Side-chain swaps in an antibody Fv against a DUF2924 protein

The target is a DUF2924 domain-containing protein from Alphaproteobacteria: MAETLFHCDDALWQRFVALCRDRDETPGAVLRDLVRLEVKRNAARKAKSDEVIDERLLVRLRLLVAEALAEAESWSTLQAALRLRGLRFVASGGGLVLTDLATGKPLAKSSDVGPAYLALVRRFGAGFPGHPRPGLAAQALRPPAPPSDVRGSAGGQAR

The starting binder, with VH and VL each numbered sequentially: VH: EVQLVQSGAEVKKPGSSVKVSCKASGGSFRYHYVNWVRQAPGQGLEWMGGIRTVLGLTNYAQKFQGRVTITADESTSTAYMELSSLRSEDTAVYFCARGLTTEPTVPDIWGQGTMVTVSS VL: QSVLTQPPSASGTPGLRVTISCSGSSSNIGSNDVNWYQHLPGTAPKLLIHSNNQRPSGVPDRFSGSKSGTSASLAISGLQSEDEADYYCAAFDKSSSETVFGGGTKLTVL

In silico complex, binder last:
């Protein structure tokens, strides 16, 4: 557990303490939450910055992906067509990232250079082979609900 | 049939730069990764870097980072490697090599090599 | 000081078999395919093996490759005098993002 001292304007501090009291929280608990949120925002900002590429590269990638998609009938044929163009999709988070075949360097999200992952799932009728989030693909492929029944929902559920 | 033709031999002074060209004839570089590999006298093969030509994306060996610049001109099917701040130990034969389309870090077609001599 | 380790020399008798070893690490041979090159000084290197054990068109079937763990081997059966050359293994190293070569093996055919 770390301790540190900081100087704070007395009027500002008193307003902060009053806020904490109104929320039935200690100042320490609120400060720990604020530190956690700032660390989380900074990590997200860094991750986004590292994935940015210039506009001319994106235009070229979109053309190559469009060519590969025109040839593709499945995930395997899409990957083969991308491989012939020096590219490869890799699972990342809830979607796909296009990578350079030679170095493995991430170049763009699938949604930035073509259809988003779930659109491709619907097109090919299956999730990306080995994707760590199989539930996302399963949900996207679920048939539409059958024609609605009249449902007695007096005890509807919260989520 | 694709051939890679490199520019001619060069003699350079220490501290100067050299730019070697590599032109594809009978084909193109569009979907290919072009590698640059050198061999100093009595030494083995040493990878310097490469370029994904259609994207302009480069990857350099750490040893040459800051001294090597690799470029490509798709319209002329020509790749270039420039090495700056030359030293006597940069005396070598420099090869360009086109990677297999599906295995881009596997050079299949090689240029004839360009001898660069660095002497004072 | 090559990243991949090869014996500096090897020798073999015509008609017999010789092997050349290549030792790497988990970040190169352990994670990526191994390639082999034949190099005669004064010429461009020639690709003998790619994808660990695949021969390009025009490479005789007496050349074969294998990989196990972080090591690879090139085997030449029915050894011929024209096989006298330098041989290099190569692989992509994912930790440095570089193609790395072995130091080369000078093969002498006695």

Every structure here is computed, and every binding outcome is inferred from those models rather than measured.

1. VH Gly99, in CDR-H3, makes no lasting contact with the target. Does swapping glycine 99 to alanine weaken or strengthen the association? Prediction: It does neither, and the starting design remains the template. Alanine makes no steady contact either. VH Glu103 gains a salt bridge to target Arg83, with no evident benefit.

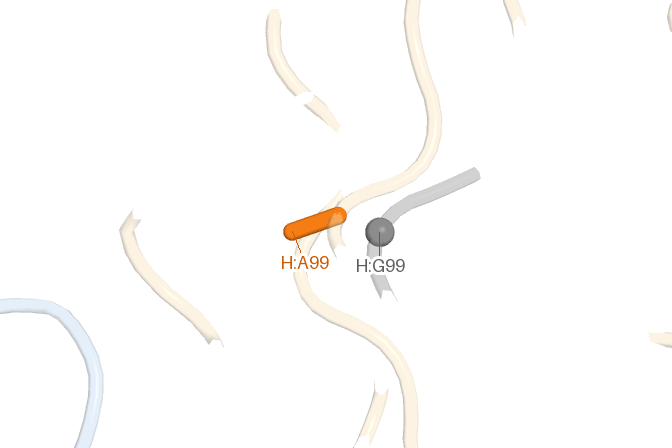
VH glycine 99 to alanine, old residue in gray and new in orange, with no target residue (blue in other close-ups) near enough to draw. Only one of the repeated predictions is pictured each time, with dashes for its possible hydrogen bonds; a bond that most other predictions lack is treated as absent in the text.

2. VH Gly56, in CDR-H2, only grazes target Arg60. What is expected of glycine 56 to aspartate? Prediction: Binding is likely comparable to the template's, so glycine stays. Despite its complementary charge, aspartate also just grazes that arginine. The salt bridge from VH Glu103 to target Arg83 appears, while VH Thr101 and Pro104 lose contact with target Leu84 and Ala102, respectively.

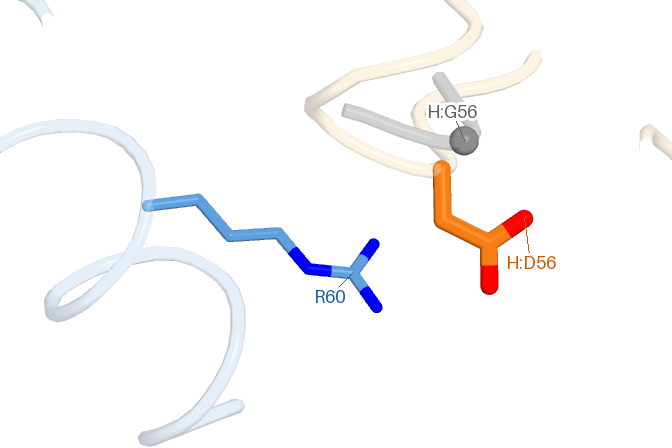
VH glycine 56 to aspartate, beside target Arg60.

3. VH Tyr33, in CDR-H1, rests against target Ala102. Is binding stronger or weaker with tyrosine 33 to arginine? Prediction: Neither; it is about equal, and the swap is dropped. Arginine covers the same alanine, suggesting that this contact needs no ring. Elsewhere, gains such as a hydrogen bond from VH Arg52 to the target Arg85 backbone may offset losses such as the backbone bond from VH Thr102 to target Arg83.

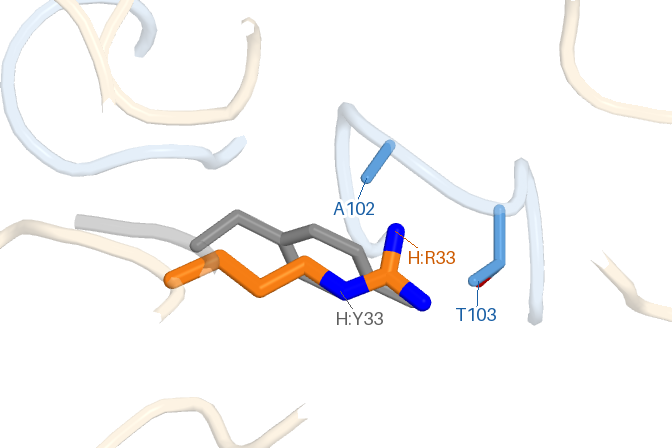
VH tyrosine 33 to arginine, with target Ala102 and Thr103.

4. VH Leu55, in CDR-H2, lies against the target's helical Leu57 and Leu61. Would leucine 55 to tyrosine strengthen the binder's grip? Prediction: No, binding stays roughly where it was, and leucine is kept. Tyrosine retains those contacts, reaches target Leu64, Leu87 and Leu107, and hydrogen-bonds to target Asp100 and the Gly86 backbone. The ring may carry a cost elsewhere, since VH Leu57 leaves target Leu57 and VH Thr102 loses its bond to target Arg83.

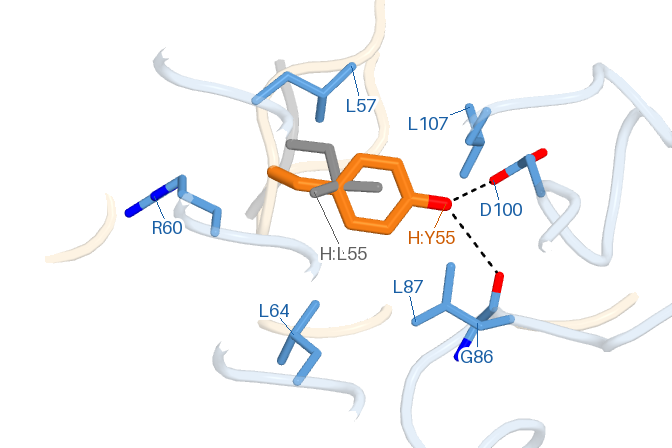
VH leucine 55 to tyrosine, among target Leu57, Arg60, Leu64, Gly86, Leu87, Asp100 and Leu107.

5. VH Arg52, in CDR-H2, forms a salt bridge with target Asp100 and sits against target Gly86, hydrogen-bonding to its backbone. Does arginine 52 to isoleucine weaken or strengthen the association? Prediction: It weakens it, and the template stands. The mutant cannot be placed reliably on the target, so its contacts are unknown. A short, branched, nonpolar side chain probably cannot replace arginine's reach and polar bonds.

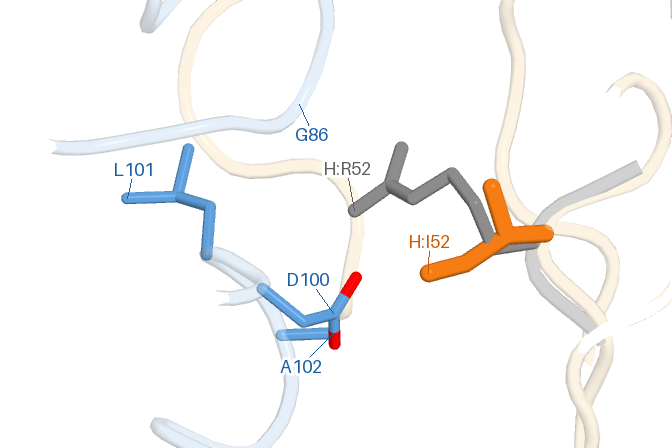
VH arginine 52 to isoleucine, overlaid on the template's pose, with target Gly86, Asp100, Leu101 and Ala102.

6. VH Arg52 therefore still engages target Gly86 and Asp100. How should arginine 52 to tryptophan compare with the template? Prediction: Binding is likely similar, and arginine stays. Tryptophan lies across target Gly86, Leu101 and Ala102 and hydrogen-bonds to target Asp100, as VH Asn59 now does too. These gains may compensate for the salt bridge and for hydrogen bonds lost to target Arg60 and Glu67, so a positive charge seems dispensable here.

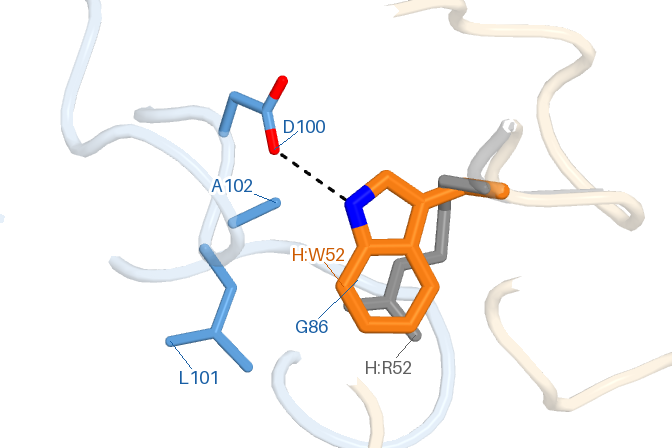
VH arginine 52 to tryptophan, with the old binder overlaid on the new pose, near target Gly86, Asp100, Leu101 and Ala102.

7. VH Thr101, in CDR-H3, leans on target Leu84 in a helix. Does threonine 101 to tryptophan make binding stronger or weaker? Prediction: Weaker, so threonine is retained. Modelling yields no trustworthy arrangement of this complex. The large indole may not fit where threonine meets the helix, though there are no contacts to confirm this.

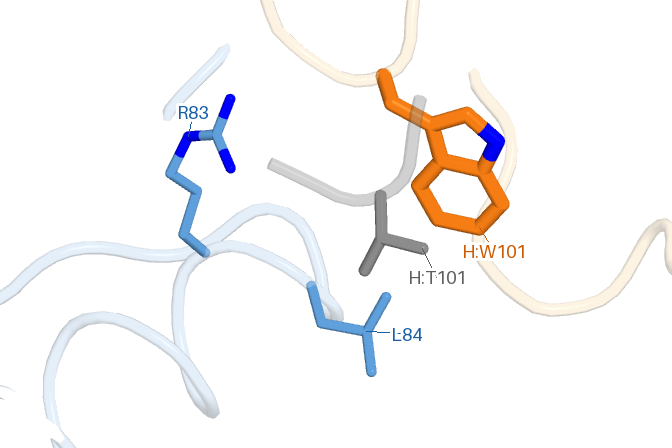
VH threonine 101 to tryptophan, with target Arg83 and Leu84.

8. VH Thr102, next along CDR-H3, hydrogen-bonds through its backbone to target Arg83. Would threonine 102 to glycine tighten the grip? Prediction: Yes, it strengthens binding, and this mutant becomes the template. Glycine only brushes target Arg83 and Leu101, while VH Leu55 gains contact with target Arg60. The local contacts do not explain the gain; perhaps a smaller, more flexible residue lets the binder settle more comfortably.

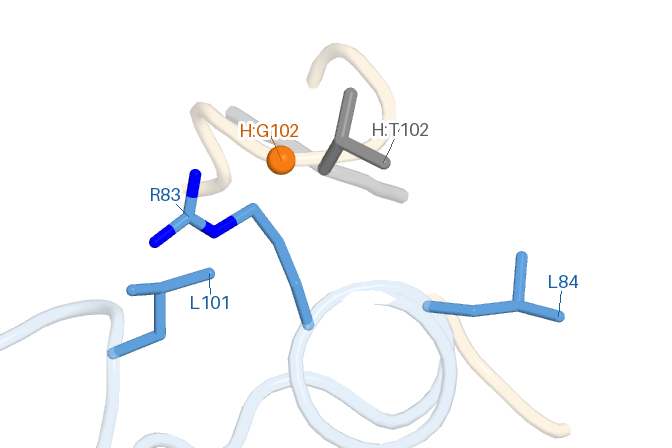
VH threonine 102 to glycine, with target Arg83, Leu84 and Leu101.

9. VH Glu103, in CDR-H3, has no stable partner on the target in this template. Does glutamate 103 to histidine weaken or strengthen the association? Prediction: It does neither, and glutamate remains. Histidine hydrogen-bonds to target Arg83, but a polar bond may do little more than repay the cost of displacing water.

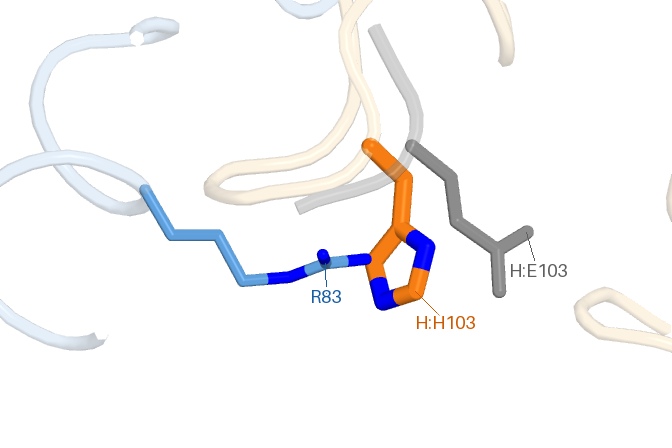
VH glutamate 103 to histidine, beside target Arg83.

10. VH Arg30, in CDR-H1, forms a salt bridge with the target's helical Glu67 in this template. What is the expected effect of arginine 30 to lysine? Prediction: Binding is likely comparable, and the template is unchanged. Lysine keeps the positive charge yet scarcely reaches the glutamate, which suggests that this bridge contributes little.

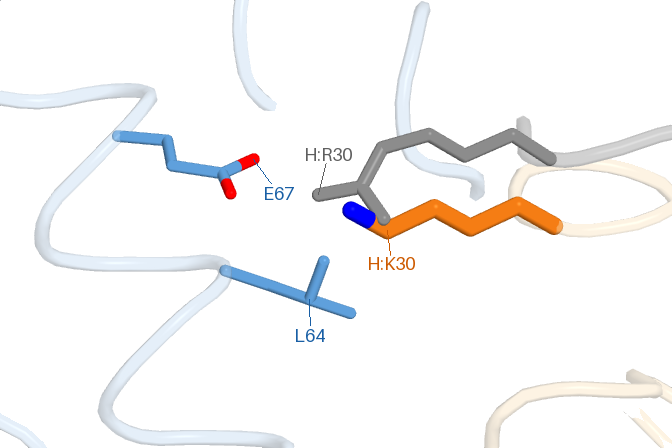
VH arginine 30 to lysine, with target Leu64 and Glu67.

11. VH Tyr31, in CDR-H1, hydrogen-bonds to target Glu67 and presses against target Arg85. Which word fits binding after tyrosine 31 to tryptophan, stronger or weaker? Prediction: Weaker, and the swap is set aside. Tryptophan trades those partners for target Leu64, and VH Leu55 loses target Arg60. The bulkier ring plausibly cannot sit where tyrosine does and disturbs the neighboring packing.

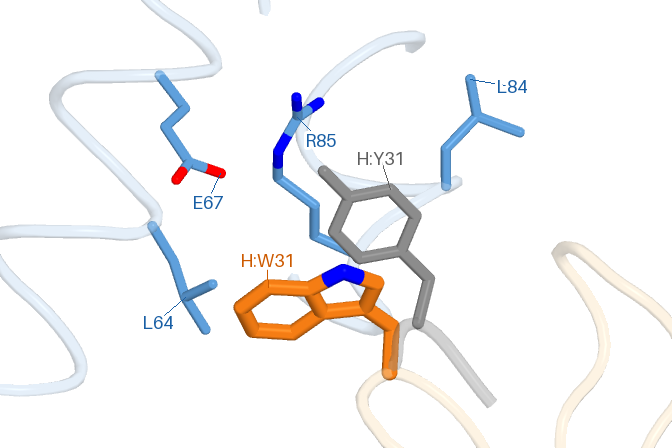
VH tyrosine 31 to tryptophan, among target Leu64, Glu67, Leu84 and Arg85.

12. VH Arg52 rests on target Gly86 in the current template, without its earlier polar bonds. Would arginine 52 to tyrosine strengthen the grip? Prediction: No, it weakens the grip greatly, so arginine is kept. No dependable model of the complex emerges, leaving the cause unclear. Tryptophan is tolerated here in the earlier template, so bulk alone is an unlikely reason; exact shape or the changed template may matter.

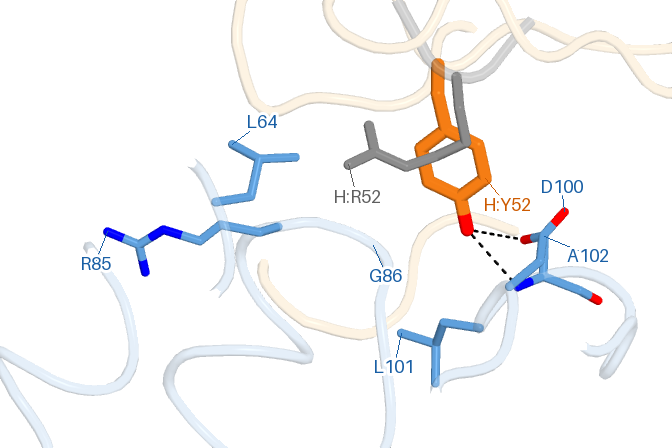
VH arginine 52 to tyrosine, with target Leu64, Arg85, Gly86, Asp100, Leu101 and Ala102.

13. VL Phe92, in CDR-L3, lies against Thr103 in a target loop. Does phenylalanine 92 to glutamate weaken or strengthen the association? Prediction: It weakens it, and phenylalanine stays. Glutamate only skims target Ala102, and VH Leu55 loses contact with target Leu64. A flexible, charged side chain probably makes a poor substitute for the ring's broad nonpolar face.

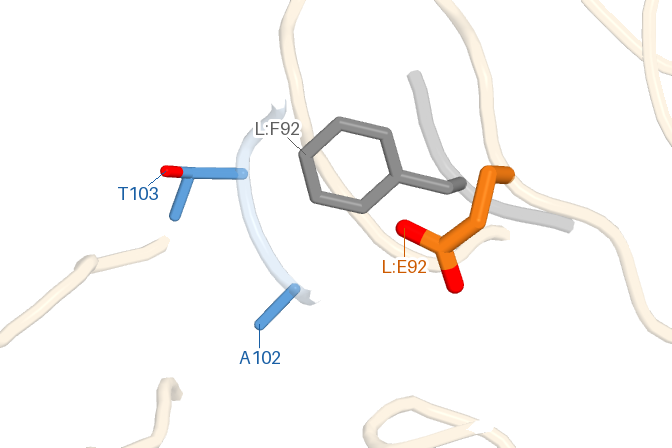
VL phenylalanine 92 to glutamate, with target Ala102 and Thr103.

14. VH Tyr31 still bonds to target Glu67 and contacts target Arg85. How is tyrosine 31 to leucine expected to fare against the template? Prediction: Binding is likely improved, and this mutant, which also carries VH Gly102, becomes the template. Leucine keeps the arginine contact and gives up the hydrogen bond. VH Leu57 moves from target Leu57 to target Asp100, and VH Arg52 leaves target Gly86. Since tryptophan at VH position 31 loses target Arg85, a compact fit against that residue seems more valuable than the bond to target Glu67.

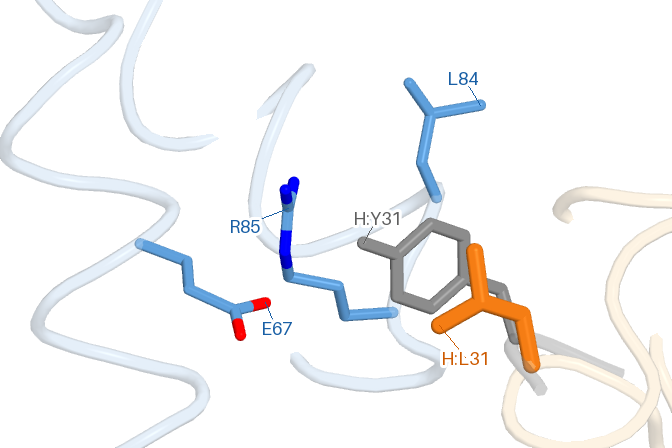
VH tyrosine 31 to leucine, with target Glu67, Leu84 and Arg85.

15. VL Gln54, in CDR-L2, has no persistent contact with the target. Is binding stronger or weaker with glutamine 54 to glutamate? Prediction: Neither; it is about equal, and the swap is not carried forward. Glutamate finds no partner either, so the added charge is probably too remote to matter.

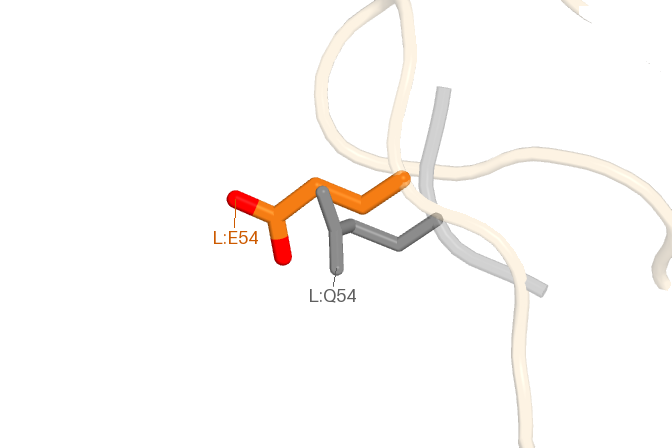
VL glutamine 54 to glutamate, with no target residue close enough to draw.

16. VH Leu55 now nestles among target Leu57, Arg60, Leu61 and Leu64. Would leucine 55 to methionine give a firmer grip? Prediction: No, it weakens the grip sharply, and leucine stays. Methionine keeps the leucine contacts and adds target Leu87, but loses target Arg60. That modest change hardly explains so large a drop. Its flexible chain may fill the site less firmly than branched leucine or the rigid tyrosine ring tolerated earlier.

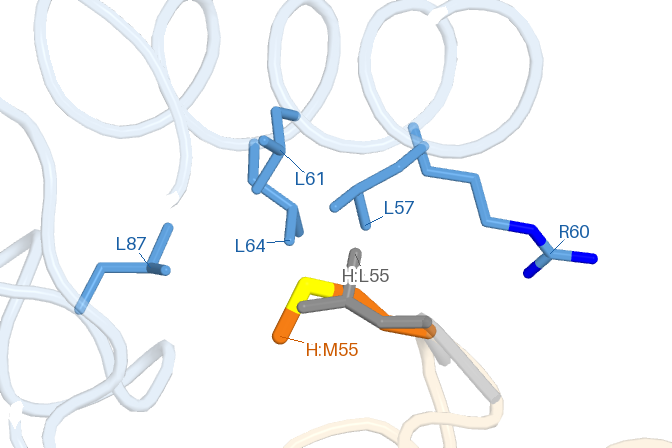
VH leucine 55 to methionine, among target Leu57, Arg60, Leu61, Leu64 and Leu87.

The best design overall combines VH threonine 102 to glycine with VH tyrosine 31 to leucine. It is predicted to bind far better than the start, with moderate confidence in the modelled interface.

Its sequence is: VH: EVQLVQSGAEVKKPGSSVKVSCKASGGSFRLHYVNWVRQAPGQGLEWMGGIRTVLGLTNYAQKFQGRVTITADESTSTAYMELSSLRSEDTAVYFCARGLTGEPTVPDIWGQGTMVTVSS VL: QSVLTQPPSASGTPGLRVTISCSGSSSNIGSNDVNWYQHLPGTAPKLLIHSNNQRPSGVPDRFSGSKSGTSASLAISGLQSEDEADYYCAAFDKSSSETVFGGGTKLTVL

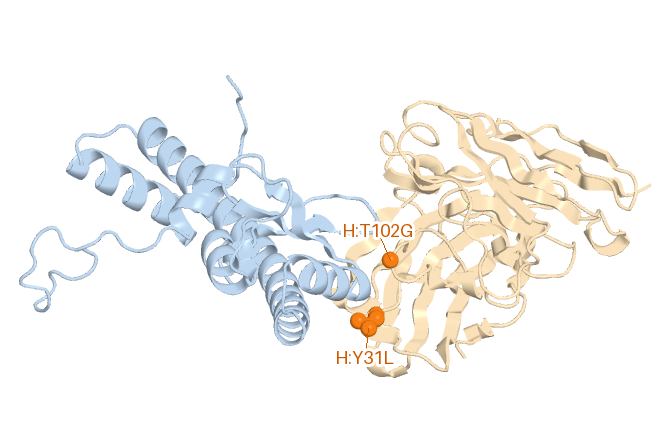
The whole final complex, with the target in pale blue, the binder in pale orange and the changed residues as orange spheres.

What does this target want from a binder? The predictions favor a largely nonpolar interface carried by VH. Its Val54, Leu55 and Leu57 cover the target's leucine-rich helix and nearby Asp100 and Leu107, while VH Leu31 and Thr101 meet target Arg85 and Leu84. VH Tyr33, Asn59, Pro104 and Thr105 hold the target loop from Leu101 to Thr103. The backbones of VH Val54 and Gly102 hydrogen-bond to target Arg60 and Arg83 in the final model, and VH Arg30 pairs with target Glu67.

The favored choices are a compact hydrophobic side chain at VH 31, glycine at VH 102 and leucine at VH 55, where tyrosine is also tolerated. The predictions support keeping VH Arg52 and VL Phe92 too, although neither shows a steady contact in the final model. They disfavor tryptophan at VH 31 or 101, isoleucine or tyrosine at VH 52, methionine at VH 55 and glutamate at VL 92. Extra polar bonds to target Arg83 bring no clear predicted gain, so fit appears to count for more than added bonds.